Substitutions at the interface of a nanobody designed against a bacterial restriction endonuclease

The target was a bacterial restriction endonuclease, or possibly one domain of it. The site comprised several strands and adjoining loops, with a mixture of aromatic, aliphatic and charged side chains. All structures and effects on binding described here were computed, and none was measured experimentally.

Target sequence: MKFVTSFKIGQVVSNNDIVSEFKVGNMGGMRRSLTTGTLVIIADHTKSLYDDKYYNQEIHYTGMGKYGDQVLKSQNRTLAESNTNGVEVHLFEVFEPKKYTYQGIVKLVDEPYQEVQKDENKIPRKVWIFPLKKIQYIEEK

Starting nanobody (VHH) sequence: QLQLVESGGGLVQAGGSMRLSCAASRNFSKLLVGWHRQAPGKQRELVAKIYGDYTNYADSVKGRFTISRDNTKNTVYLQMNSLKVEDTAVYYCAAGTSFISPDYWGQGTQVTVSS

Computed backbone of the complex, before any changes:
């Protein structure tokens, strides 16, 4: 049985709507559901905690881990392996507090890499970066 | 169709200031607007963004750059202070319903910061 969301690209939903639709937890920027076979990722533009970068229709998404060097475990590993593990990745962007805009399915299009970013206390640490592109812009052979 | 036109670029000394403008052909107050830049040999990157009352910045420009808008003129601005040689780039205005894939792009304006 394959999960298909009822959300339309551009639809604005609440946090509870995401929880109900995707069967995920109610906190965090990356939320895994075994029930739906999905990973929900959230790019929150109202906060400056993570420096997601945008290049040529790609989001270079910063992994999870609030402090210290991030590791490829848990949701970070799920995302790193998402082209081979059967997990479908769904992106939401936040432009106002508590309002989540559904942006559709994204795929990893290059190897994850590391860079140094400051945490919310301005302390440098290594983070994992995941190059993702919306599937409608992936017409690769 | 929405057209975006950047202006205000040019040559400025390090430590100086410059203001870029992005004028829209129609009202775009409901769109996400961002300033991107592309330095020689680098990928184009988002450095400042505005939607509603919210703004955010890349760490490399935070505290030095300020994005703002004047809805009566359908214009978004980028005030750049304490400019560094590293800020040298073509600056693009982009607008749309997502920052991952903006729908509309300007032609760009060159900013050159000399030491």
């Amino acid at each position: 049985m394959k999960f298909v969301t009822s959300f339309k690209i551009g639809q604005v939903v609440s946090n509870n709507d995401i929880v109900s639709e995707f069967k995920v937890g109610n906190m965090g920027g990356m939320r895994r559901s075994l029930t739906t076979g999905t990973l929900v990722i959230i790019a929150d533009h109202t906060k400056s905690l993570y420096d997601d970068k945008y290049y040529n229709q790609e989001i270079h998404y910063t992994g999870m881990g609030k402090y210290g060097d991030q590791v490829l475990k848990s949701q970070n590993r799920t995302l790193a392996e998402s082209n081979t593990n059967g997990v479908e990745v769904h992106l939401f962007e936040v432009f106002e507090p508590k309002k989540y805009t559904y942006q559709g399915i994204v795929k990893l299009v290059d190897e994850p890499y590391q860079e140094v970013q400051k945490d919310e206390n301005k302390i440098p640490r290594k983070v994992w970066i995941f190059p993702l592109k919306k599937i409608q812009y992936i017409e690769e052979k | 169709q929405l057209q975006l036109v950047e202006s205000g670029g040019g040559l400025v000394q390090a430590g100086g200031s410059m203001r870029l403008s992005c004028a829209a052909s129609r009202n775009f107050s409901k769109l996400l607007v961002g300033w991107h830049r592309q330095a020689p040999g680098k990928q184009r990157e988002l450095v400042a963004k505005i939607y509603g009352d919210y703004t955010n910045y890349a760490d490399s420009v935070k505290g030095r750059f300020t994005i703002s808008r004047d809805n009566t003129k359908n214009t978004v601005y980028l005030q750049m202070n304490s400019l560094k040689v590293e800020d040298t780039a073509v600056y693009y205005c982009a607008a749309g319903t997502s920052f991952i894939s903006p729908d509309y792009w300007g032609q760009g304006t060159q900013v050159t910061v000399s030491s």

Residues were numbered sequentially along each chain, without an antibody numbering scheme. Each design made one substitution in the baseline, meaning the best binder up to that point, and was compared with it.

The first design introduced Ser101Asp in CDR3, where the serine lay against target Tyr137. It was predicted to stabilize the complex greatly and became the baseline. The aspartate hydrogen-bonded to target Tyr137 and formed a salt bridge with target Lys134, while the backbone of binder Arg44 gained a hydrogen bond to target Asn56. Pairing a carboxylate with the lysine probably supplied much of the benefit.

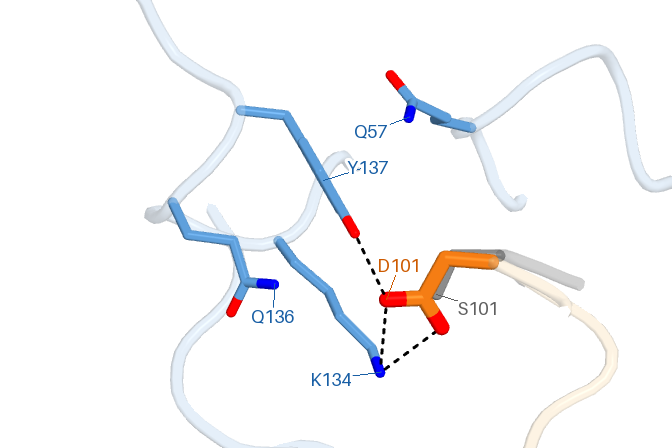
Ser101Asp, with the old side chain in gray, the new one in orange, and target residues including Lys134 and Tyr137 in blue. Only one of the repeated predictions is pictured each time, with dashes for its possible hydrogen bonds; the text follows the consensus of the predictions, so the two can differ.

Ser98Val replaced a CDR3 serine that hydrogen-bonded to target Glu93. This design scored far below the baseline and was dropped. It could not be placed reliably on the target, perhaps because valine has no hydroxyl to offer the glutamate and adds a branch where space may be limited.

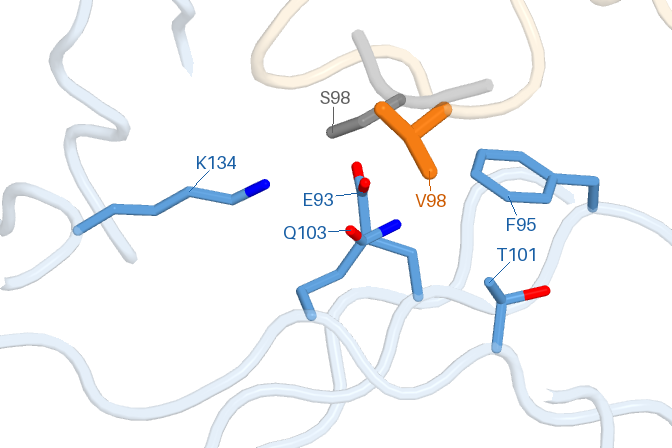
Ser98Val with target Glu93, Phe95 and Gln103.

Phe99Leu changed the adjacent residue, whose ring rested on target His45, Tyr54 and Phe95. The predicted effect was negative, and phenylalanine was kept. Leucine reached the same residues and made a backbone hydrogen bond to target Glu93, but a branched aliphatic group may fit these aromatic neighbors less well than a flat ring.

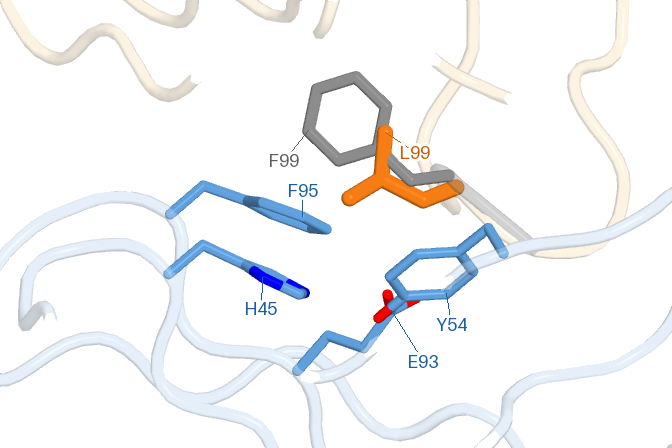
Phe99Leu among target His45, Tyr54, Glu93 and Phe95.

In CDR1, Leu32Val shortened a side chain that touched target Phe95. The substitution was predicted to be beneficial and was carried forward with Asp101. Valine still met target Phe95, while nearby contacts rearranged: binder Tyr51 left target His45 for Glu96, and binder Lys49 settled against that histidine. The smaller residue may have eased local packing, although the same rearrangements accompanied Phe99Leu and cannot alone explain the gain.

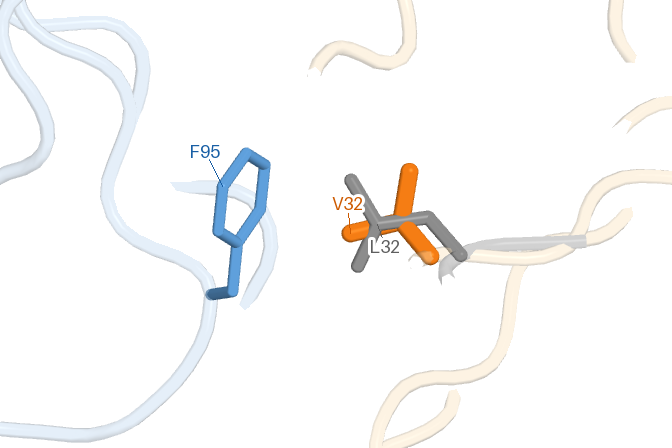
Leu32Val beside target Phe95.

Tyr54Phe removed the hydroxyl from a binder CDR2 tyrosine that contacted target Thr46, Glu96 and Pro97. It was predicted to be neutral, leaving the baseline unchanged. The ring stayed against target Thr46 and Pro97, suggesting that the hydroxyl and the lost Glu96 contact contributed little.

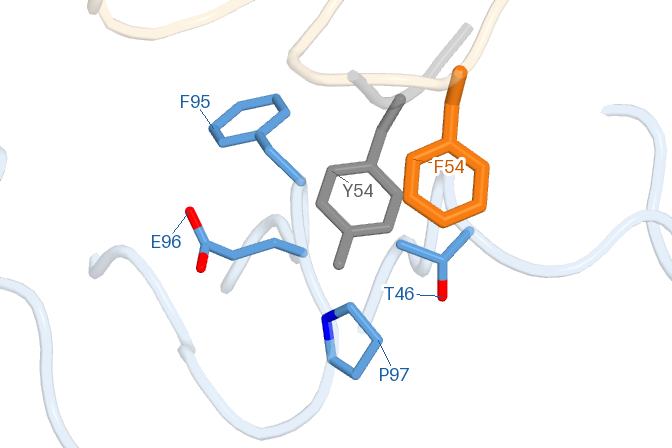
Binder Tyr54Phe with target Thr46, Glu96 and Pro97.

Ile100Pro altered the CDR3 residue seated among target Tyr54, Gln57, Ile59, Glu93 and Lys134. It was predicted to be strongly deleterious and was not kept. No dependable binding arrangement emerged. Proline restricts the backbone and lacks the reach of isoleucine, so both loop shape and hydrophobic packing may have suffered.

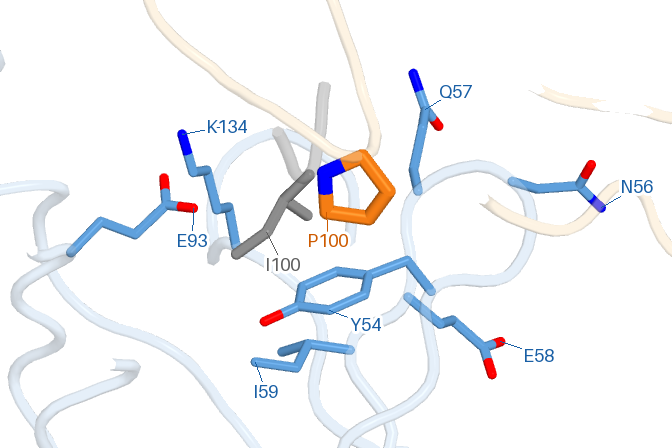
Ile100Pro laid onto the baseline pose, with target Tyr54, Gln57, Ile59, Glu93 and Lys134.

Ile100Phe put an aromatic ring in place of the same isoleucine. The design scored below the baseline and was set aside. Phenylalanine lost target Glu93 but extended to target Glu58, Leu91, Val106 and Lys133. The broader contact brought no advantage, possibly because this patch is better shaped for a compact, branched side chain.

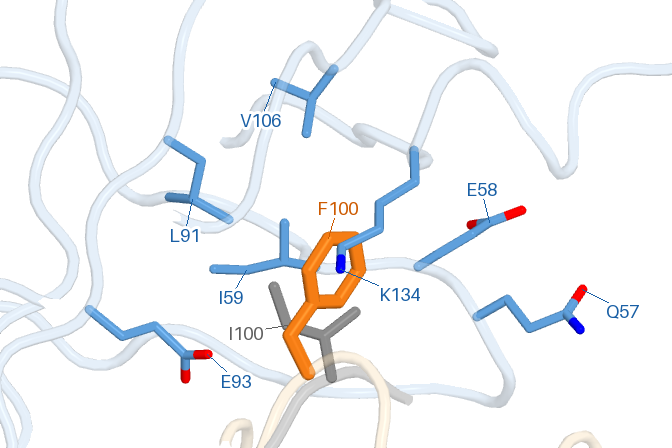
Ile100Phe with target Glu58, Ile59, Leu91, Val106 and Lys134.

Phe99Ile replaced the ring that now lay against target His45 and Phe95, its backbone bonded to target Glu93. The substitution was predicted to destabilize the complex substantially and was rejected. Isoleucine kept the backbone bond and touched target His45 and Tyr54, but not Phe95. Binder Asn56 also lost its hydrogen bond to the target His45 backbone. Failure to reach Phe95 may explain why isoleucine fared worse than leucine had.

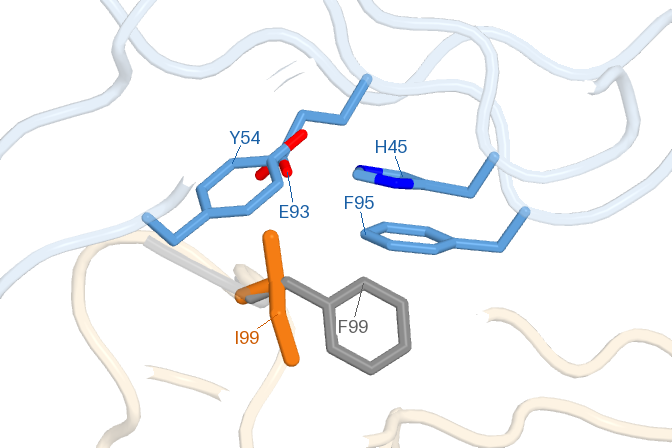
Phe99Ile with target His45, Tyr54, Glu93 and Phe95.

Ser98Tyr exchanged the serine bonded to target Glu93 for an aromatic residue that also carries a hydroxyl. The predicted effect was large and negative, so serine remained. The binder's placement was uncertain, but a hydroxyl at the end of a bulky ring probably could not occupy the position of the serine's.

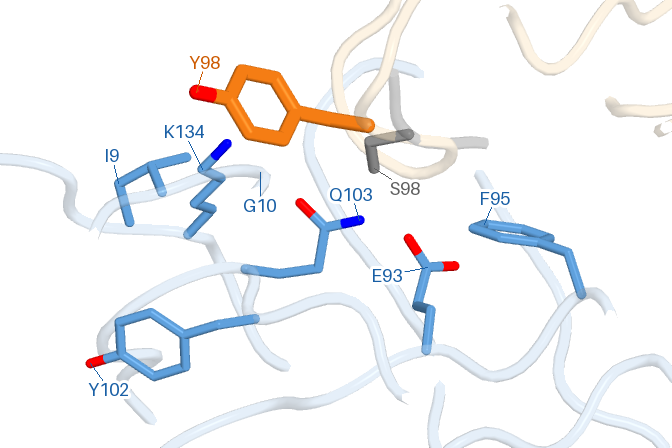
Ser98Tyr near target Glu93, Phe95, Tyr102 and Gln103.

In CDR2, Lys49Gln changed a lysine that both lay against and hydrogen-bonded to target His45. It scored far below the baseline and was discarded. Glutamine only grazed target Tyr54, and the binder framework lost contacts from Gln43 and Glu45 to target Tyr55, along with the backbone pairing of Arg44 with target Asn56. The long lysine may therefore help to seat the wider interface by reaching the histidine.

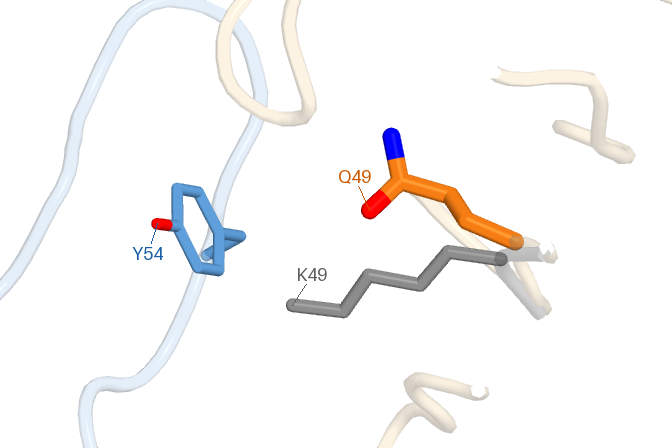
Lys49Gln near target Tyr54, with the earlier binder laid onto the new pose.

Ser98Arg placed a positive charge at the position that hydrogen-bonded to target Glu93. This was predicted to be highly deleterious, and the baseline stood. As with valine and tyrosine, no well-defined complex was obtained. Opposite charge was apparently insufficient, consistent with a position that needs a small polar group.

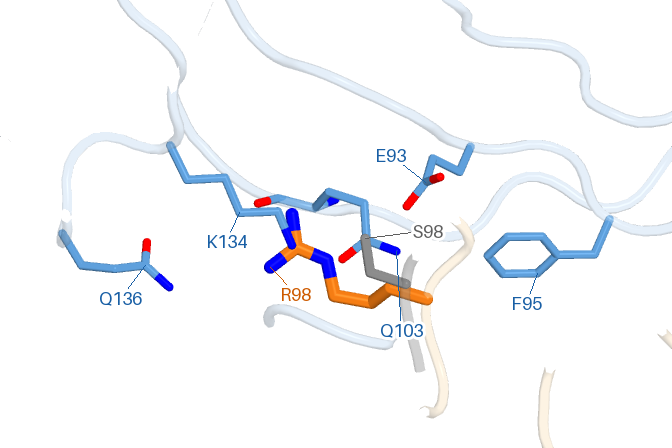
Ser98Arg laid onto the baseline pose, with target Glu93, Phe95, Gln103 and Lys134.

Phe99Lys swapped the ring adjoining target His45 and Phe95 for a flexible, charged chain. It was predicted to destabilize the complex severely and was not retained. Its contacts could not be assigned with confidence, but loss of aromatic packing and the cost of partly burying a charge were plausible causes.

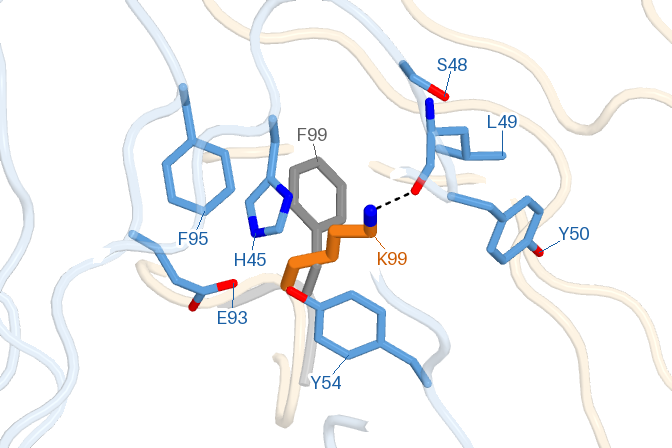
Lysine and phenylalanine in Phe99Lys, with target His45, Tyr54, Glu93 and Phe95.

Ile100Tyr returned to the isoleucine whose neighbors included target Tyr54, Ile59 and Lys134. The predicted effect was strongly negative, and isoleucine stayed. The binder shifted, with the tyrosine reaching target Ala43 and His45, while binder Arg44 lost its hydrogen bonds to target Asn56. Accommodating a large ring with a polar tip probably pulled the framework out of register.

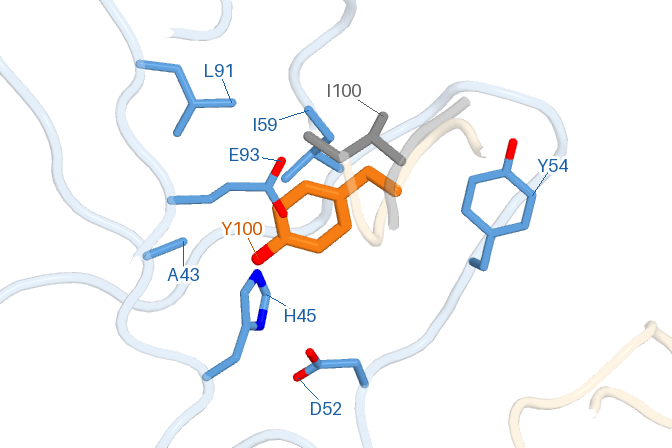
Ile100Tyr with target Ala43, His45, Tyr54, Ile59 and Leu91.

Tyr51Val trimmed a CDR2 residue that contacted target Phe95 and Glu96. The design scored about level with the baseline, which was retained. Valine touched only Phe95, and binder Tyr54 lost target Glu96 and Pro97, while binder Phe99 gained target Tyr54. Contacts along this edge of the site appeared dispensable or readily compensated.

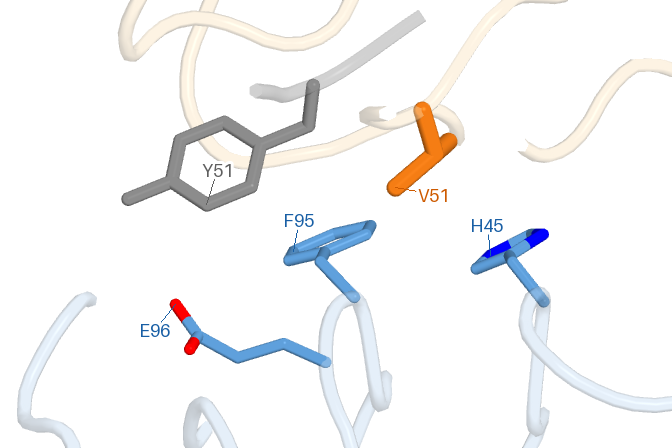
Tyr51Val with target His45, Phe95 and Glu96.

Phe99Tyr added a hydroxyl to the ring that rested on target His45 and Phe95. The predicted effect was positive, and this design became the baseline. Tyrosine preserved that packing and the backbone bond to target Glu93, and binder Tyr51 gained a hydrogen bond to target Glu96. The added hydroxyl had no evident partner, so the benefit may have been indirect.

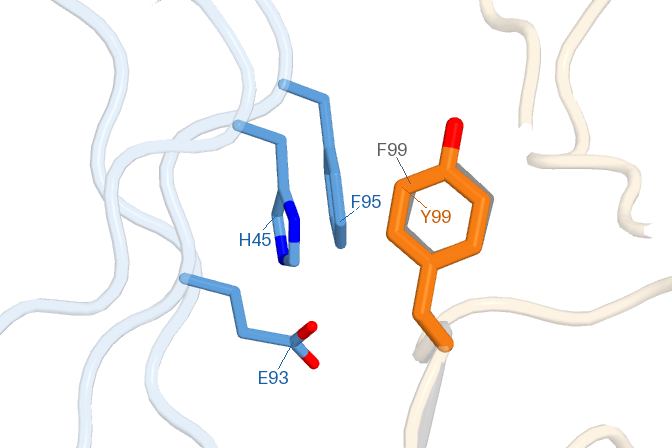
Phe99Tyr with target His45, Glu93 and Phe95.

Asp101Phe replaced the aspartate that formed a salt bridge with target Lys134 and a hydrogen bond with target Tyr137. It scored far below the baseline and was not adopted. The ring touched both residues, as well as target Gln57 and Leu91, but made neither polar interaction, and a backbone hydrogen bond from binder Arg44 to target Asn56 disappeared. This supported the inference that charge pairing mattered more here than added nonpolar surface.

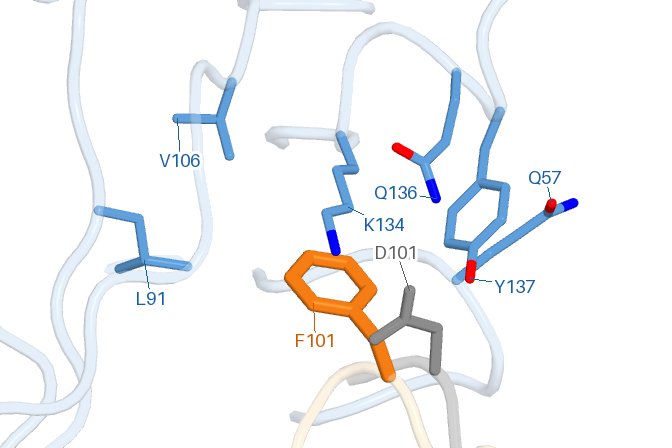
Asp101Phe with target Gln57, Leu91, Lys134 and Tyr137.

The best design overall combined Leu32Val, Phe99Tyr and Ser101Asp. It scored far above the starting nanobody, and its interface was predicted with confidence.

Final nanobody sequence: QLQLVESGGGLVQAGGSMRLSCAASRNFSKLVVGWHRQAPGKQRELVAKIYGDYTNYADSVKGRFTISRDNTKNTVYLQMNSLKVEDTAVYYCAAGTSYIDPDYWGQGTQVTVSS

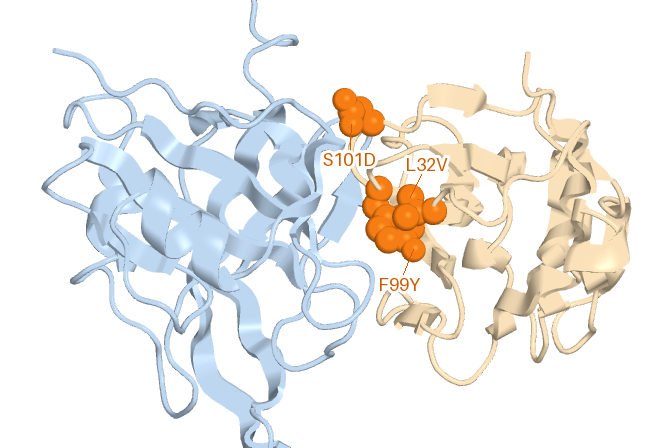
The whole final complex, with the target in pale blue, the binder in pale orange and the side chains that differ from the start as orange spheres.

Taken together, the predictions favored an interface carried by binder CDR3 positions 98 to 101. These preferred, in order, a small hydrogen-bonding serine facing target Glu93, an aromatic ring (tyrosine over phenylalanine) against target His45 and Phe95, a branched aliphatic isoleucine beside target Tyr54 and Ile59, and an aspartate for target Lys134 and Tyr137. Supporting features were binder Lys49 reaching target His45, a compact valine at binder position 32, and framework residues 43 to 46 lying along target Tyr54 to Asn56. Binder positions 51 and 54 tolerated the substitutions tried. The predictions disfavored larger residues at binder position 98, nonaromatic residues at 99, proline or aromatic rings at 100, loss of the carboxylate at 101, and glutamine at 49.